Client: The target is an ArsR family transcriptional regulator from the TACK group.

Target sequence: MGLKIRLIKDEEVLLEIPISVAEWSRENLESEMNMIEEEFQKFSRIFSALSNETCMKMMWRFMMKEDSSLRFAELMQSLNLNPKIVWENLGRLSECGFLEKIGRGRYRCSEFGRKAFMLMGLAMRQILDAIEEI

Starting minibinder: QNESSFSKEEITAILGGAAPAAVFLLLEAIRRLEEEGEEDSTLRAEIELDDGGKTITITIEVPVNN

Predicted complex (target, then binder):
Amino acid sequence: MGLKIRLIKDEEVLLEIPISVAEWSRENLESEMNMIEEEFQKFSRIFSALSNETCMKMMWRFMMKEDSSLRFAELMQSLNLNPKIVWENLGRLSECGFLEKIGRGRYRCSEFGRKAFMLMGLAMRQILDAIEEI
Amino acid sequence: QNESSFSKEEITAILGGAAPAAVFLLLEAIRRLEEEGEEDSTLRAEIELDDGGKTITITIEVPVNN
């Protein structure tokens, strides 16, 4: 059993990541662990946000707005969430660069956040389509 | 016919857990292509799950225009 992720540009495979330990040498593992701490934290923050259901529901609300902007109170009311949960997830989305604060209690989805949300949506659609064909 | 070693729920969880990594790779690739000023390209990320008897491939494909 194996899980792989491939990145392809046009028809050229740029990167292939096997999720099988048998395919990793000790030298490759050491090389992977030597990456800069800051890059690891950047990856971790993005992964955390994309894997969080509340964060993705919040991003969807931003995408529904013509100017991609929402107030704190609008998020609470739209999602029926308490203030602590909204604060925590706004922080998570801001730390990874998906949202920008543009005023008192007002946030806007960044261009980076828009791309990330759209790509995650495409991935989820492809997964759902594949599961239905089983 | 053989049964999959994973249920639909398990397959969904495995593929869903890999999706953020694939998205991250696409975002980084898009950023680099935009910095290089490369004209029209197509990026594709594939998530492949192989259990020995079945292979499921999820593809996310996006054009990159400069």

Consultant: All the structures and binding changes discussed here are computed, and none is confirmed by measurement.

Client: What's your verdict on A29E/I60L in the binder: a help, a hindrance, or neither? A29 touches target L7, and I60 lies against target L122 and A123.

Consultant: A predicted help, so this becomes the parent. E29 reaches target L14 as well as L7, while L60 keeps the same partners. The longer glutamate may cover more surface, or leucine may fit better.

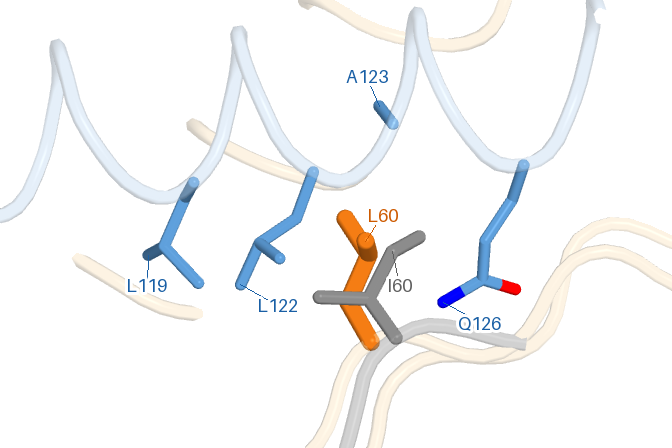
Binder I60L beside target L119, L122, A123 and Q126, with the old side chain gray, the new one orange and target residues blue. Only one of the repeated predictions is pictured each time, with dashes for its possible hydrogen bonds; a bond that most other predictions lack is treated as absent in the text.

Client: Does L27N/R31E/A45D improve binding? L27 meets target F112, K115 and A116, R31 meets F112, and A45 grazes R6.

Consultant: No, a large predicted regression, with no reliable bound structure. Putting polar or charged groups against a greasy patch is a plausible cause.

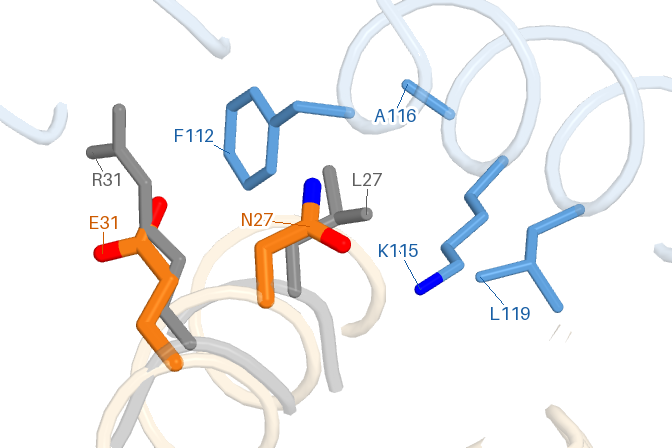
L27N/R31E overlaid on the parent's pose, near target F112, K115, A116 and L119.

Client: What's L25F/E34R/I47F likely to do? L25 touches target L15, E34 forms a salt bridge with K115, and I47 skims L3 and K4.

Consultant: Likely diminish binding greatly. F25 adds target I5 and I17, F47 meets I5 and I127, and R34 pairs with E111 but sits near positive K115. Despite the added contacts, the rings may crowd the interface.

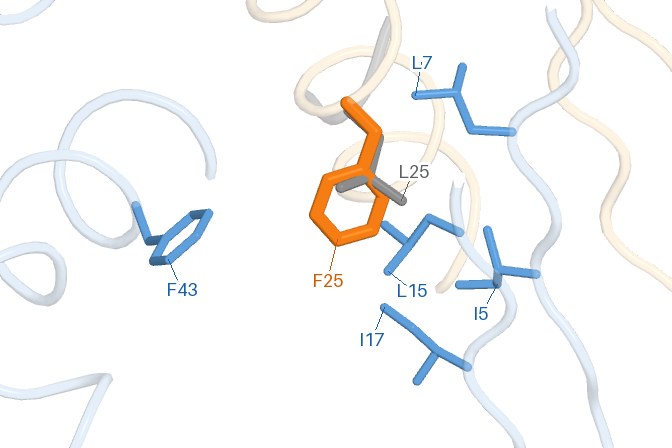
L25F among target I5, L7, L15, I17 and F43.

Client: Does S41D/I47E help or hinder? S41 rests against target K9, and I47 only brushes L3 and K4.

Consultant: It's predicted to hinder badly, and no dependable pose emerges. Phenylalanine at binder position 47 reaches hydrophobic target residues, so glutamate may be burying a charge there.

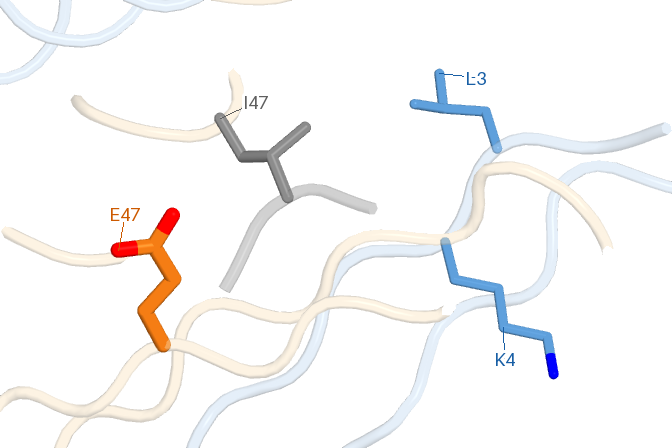
I47E overlaid on the parent's pose, near target L3 and K4.

Client: Is P20V/E34K/K54R an improvement? P20 sits against target F47, L50 and M120, E34 pairs with K115, and K54 hardly reaches E133 and I134.

Consultant: Yes, a predicted improvement, and the new parent. V20 keeps proline's partners, K34 pairs with target E111 despite nearby K115, and R54 lies against I134. Valine restores a backbone NH and may suit the helix better, but the credit can't be divided.

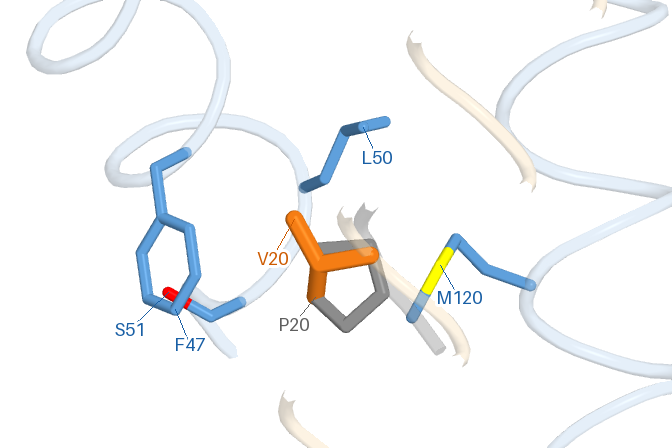
P20V beside target F47, L50, S51 and M120.

Client: What might L26F/L27Y do? L26 contacts target L7 and L119, and L27 now contacts F98 and A116.

Consultant: Likely weaken binding a great deal. F26 keeps its partners, while Y27 shifts to target I46 and F112. This helix face may lack room for aromatic rings.

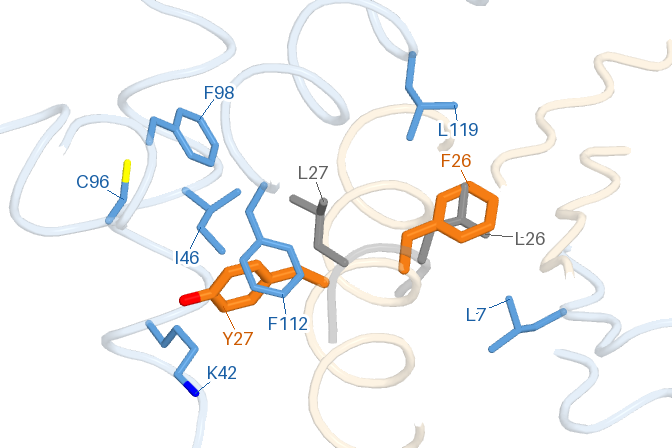
L26F/L27Y among target L7, K42, I46, C96, F98, F112 and L119.

Client: Your verdict on R31T/D50Q/L60I? R31 touches target F112 and hydrogen-bonds to the C96 backbone, D50 pairs backbones with G2, and L60 meets L122 and A123.

Consultant: A hindrance, by prediction. Q50 preserves the backbone pairing, but T31 loses the hydrogen bond and most contact with F112, and I60 loses L122. Either loss could matter.

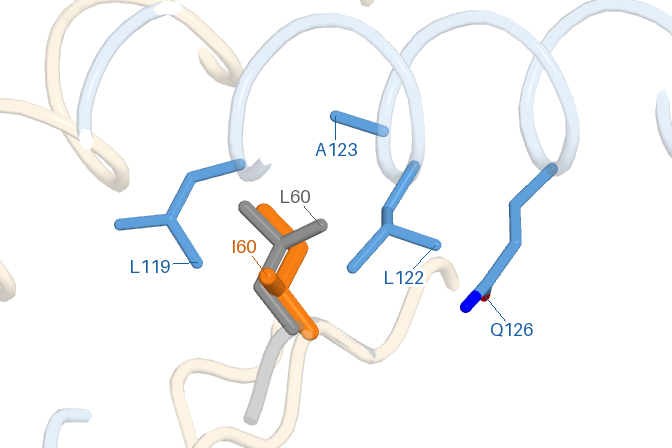
L60I beside target L119, L122, A123 and Q126.

Client: Does L49W/I58V bind better? L49 touches target L3, and I58 touches Q126 and I127.

Consultant: No, it's a predicted regression. W49 finds no new partner, and V58 trades target I127 for A123. The shorter valine may leave that hydrophobic surface less well covered.

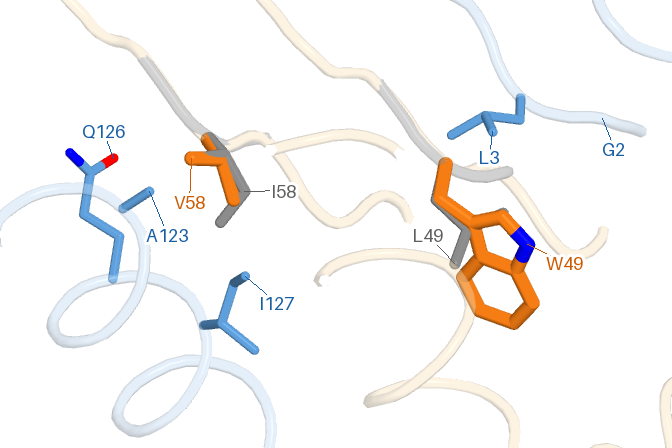
L49W/I58V near target G2, L3, A123, Q126 and I127.

Client: What's expected of E38D/T42R/N66Y? E38 has a salt bridge to target K9, T42 hydrogen-bonds through its backbone to D10, and N66 grazes E111, R114 and K115.

Consultant: Likely weaker binding. The salt bridge and D10 bonds survive, and Y66 meets target K115 and M118. However, binder V62 and P63 lose their hold on K115, so tyrosine may disturb the end of that strand.

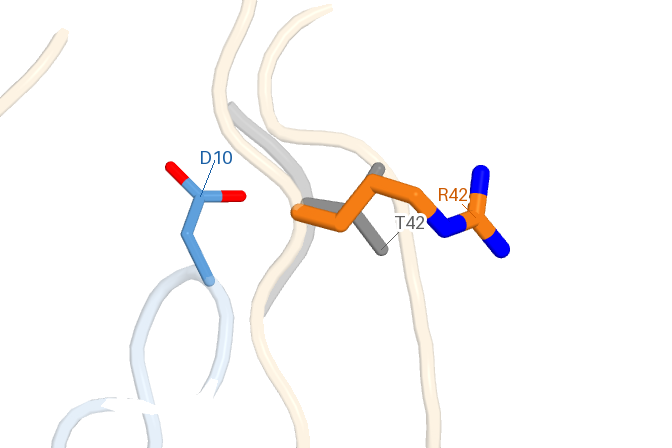
T42R beside target D10.

Client: Help or hindrance for G16T/K34E/R54K? G16 skims target I127, K34 pairs with E111, and R54 rests on I134.

Consultant: A computed hindrance. T16 gains nothing, E34 pairs with target K115 again, and K54 largely lets go of I134. Undoing the earlier substitutions may cost something, but so may replacing glycine with a branched residue.

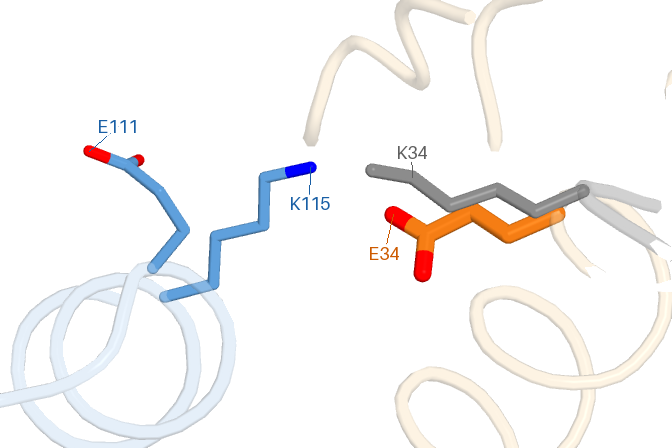
K34E near target E111 and K115.

Client: Is L60I/V62L an improvement? L60 lies against target L122 and A123, and V62 against K115 and L119.

Consultant: No, the predictions show a large regression. I60 loses target L122, and L62 loses K115. Even these conservative swaps move a branch point, which may spoil the strand's fit against the target helix.

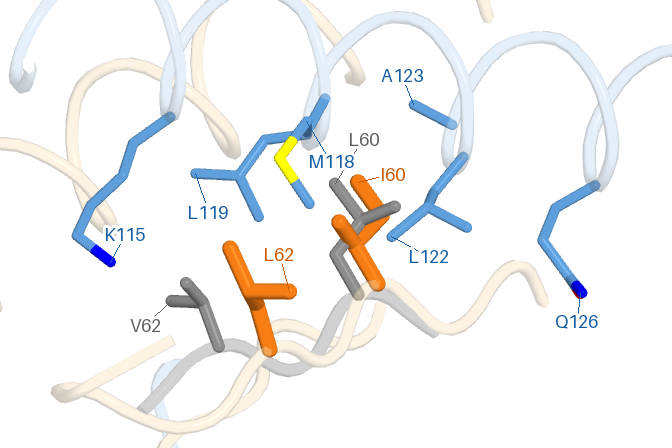
L60I/V62L along target K115, M118, L119, L122, A123 and Q126.

Client: What's A19M/V62F likely to do? A19 is in faint contact with target M120, A123 and I127, and V62 meets K115 and L119.

Consultant: Likely diminish binding sharply. M19 settles against target A123 and I127, and F62 adds M118, but binder V20 loses L50 and M120. The extra bulk may wedge the binder helix away.

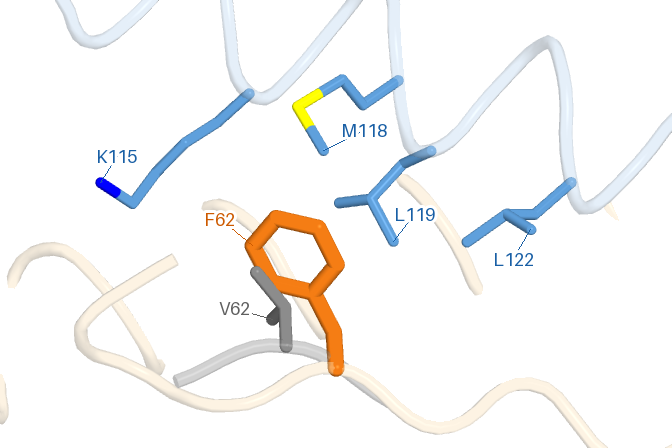
V62F beside target K115, M118, L119 and L122.

Client: And your verdict on T12I/R54K? T12 brushes target I127 and I131, and R54 contacts I134.

Consultant: Neither help nor hindrance in the predictions, so the parent stays. I12 gains contact with target I131 while K54 draws back from I134. The effects may cancel, or both may be small.

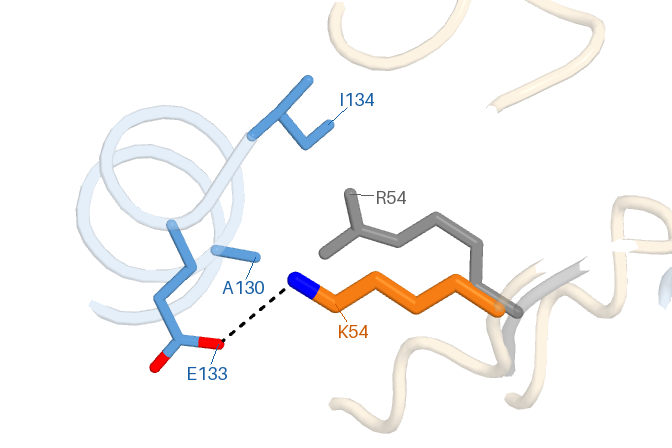
R54K near target A130, E133 and I134.

Client: Does K8R/L33I/R54M improve things? K8 lies along target I131 and I134, L33 touches K9, and R54 touches I134.

Consultant: No, a predicted regression. R8 hydrogen-bonds to the backbone of target I131 but loses I134, while I33 and M54 keep their partners. These contacts don't clearly explain the drop.

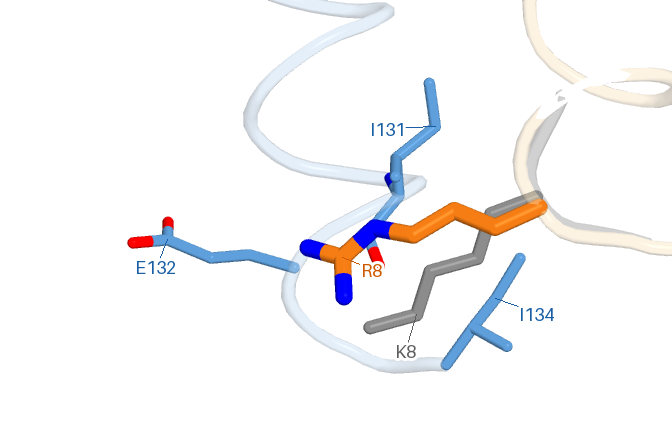
K8R beside target I131, E132 and I134.

Client: What might L26V/E48K/L60F do? L26 meets target L7 and L119, and L60 meets L122 and A123. E48 pairs backbones with K4 and forms a salt bridge with R6.

Consultant: Likely reduce binding greatly. V26 loses target L7, F60 trades L122 for L119, and K48 puts a positive charge beside R6. Turning attraction into repulsion probably contributes.

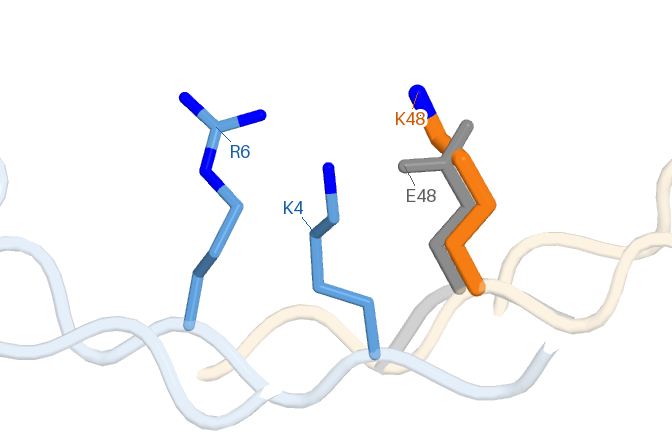
E48K beside target K4 and R6.

Client: Does L43F/E48R help or hinder? L43 touches target K9, and E48 has those links to K4 and R6.

Consultant: A severe hindrance, as modelled. F43 adds target L7 and L14, but binder E29 loses L14. R48 keeps the backbone pairing without the salt bridge. Both positive replacements accompany large drops, suggesting that R6 wants an acidic neighbor.

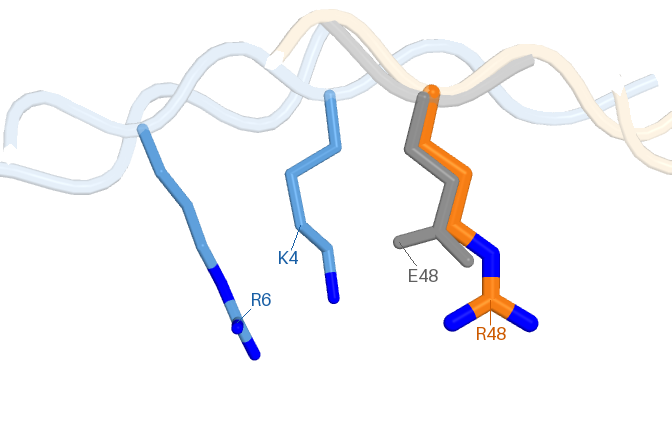
E48R beside target K4 and R6.

Client: Is R44I/E46M/I58V an improvement? R44 and E46 both touch target I8 and pair backbones with I8 and R6 respectively. E46 also has a salt bridge to R6, and I58 meets Q126 and I127.

Consultant: No, binding is predicted to weaken. The backbone pairing and I8 contacts persist, but M46 can't form the salt bridge, and V58 again loses target I127. Greasier side chains apparently don't compensate.

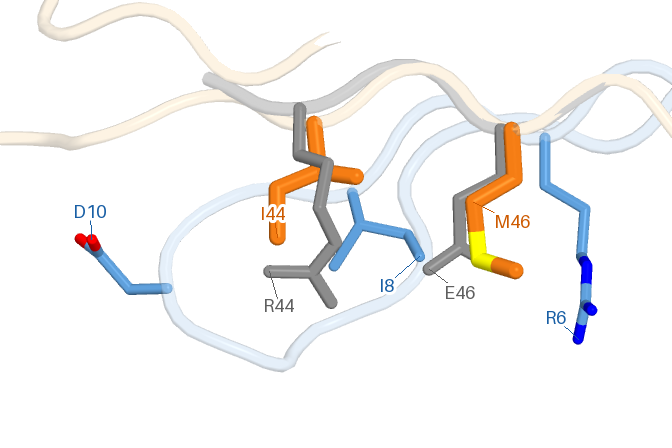
R44I/E46M near target R6, I8 and D10.

Client: What's V23I/L26I/R54H likely to do? V23 nestles among target L50, A116, L119 and M120, L26 meets L7 and L119, and R54 meets I134.

Consultant: Likely enhance binding, making this the parent. I23 and H54 keep the same partners, while I26 gives up target L7. Isoleucine's extra carbon may fill the pocket around binder position 23 more snugly, though no variant isolates it.

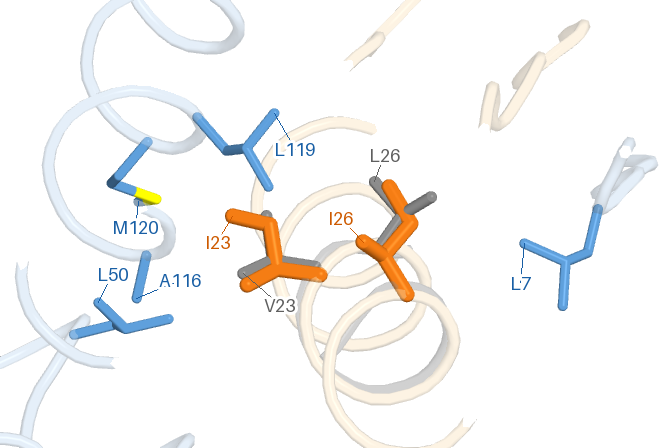
V23I/L26I among target L7, L50, A116, L119 and M120.

Client: Your verdict on R31K/E38D/L60I? R31 touches target F112, E38 pairs with K9, and L60 meets L122 and A123.

Consultant: A large predicted hindrance. K31 keeps target F112 but approaches positive K42, and D38 keeps its salt bridge. I60 retains L122 this time and adds L119. Every variant restoring isoleucine there fares worse, but always alongside other substitutions, and lost L122 contact can't be the whole explanation.

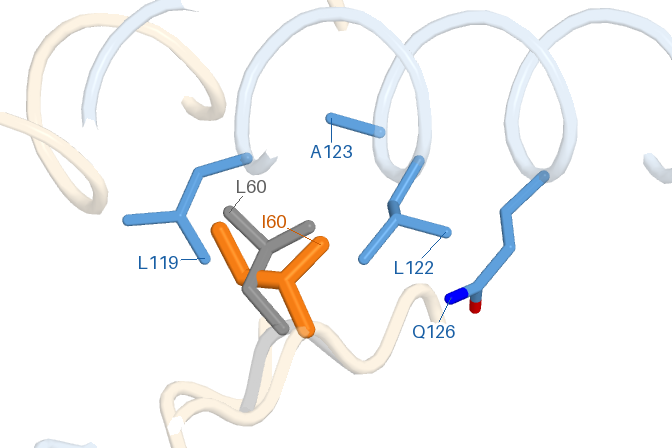
L60I against target L119, L122, A123 and Q126.

Client: Which design is best overall?

Consultant: The one carrying P20V/V23I/L26I/A29E/E34K/K54H/I60L relative to the start. It is predicted to bind far better, with a confidently modelled interface.

Final sequence: QNESSFSKEEITAILGGAAVAAIFLILEEIRRLKEEGEEDSTLRAEIELDDGGHTITITLEVPVNN

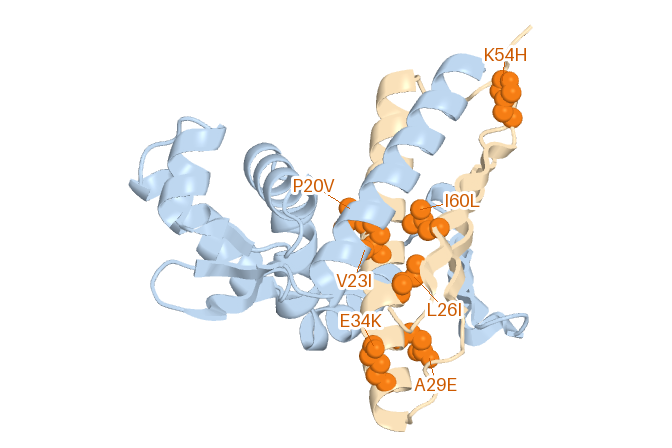
The final complex, with the target pale blue, the binder pale orange and side chains that differ from the start as orange spheres.

Client: So what does this target want from a binder?

Consultant: The predictions favor a hydrophobic helix face alongside a paired strand. On the helix, binder V20, I23, I26 and L27 supply medium-sized aliphatic side chains for the patch around target F47, L50, F112, L119 and M120, while F24 covers F43 and I46. Binder I58, L60 and V62 continue that close fit along the target helix from K115 to I127.

The paired strand, binder positions 42 to 50, hydrogen-bonds to the target's backbone from G2 to D10. The predictions favor glutamates at 46 and 48 facing target R6, and the best design also pairs E38 with K9 and K34 with E111.

They disfavor added aromatic bulk at binder positions 25 to 27, 47, 60 and 62, polar replacements at 27 and 47, a shorter side chain at 58, and positive charge at 48. Because the substitutions come in groups, each preference is an inference, but modest changes of shape generally fare better than large side chains that add contacts.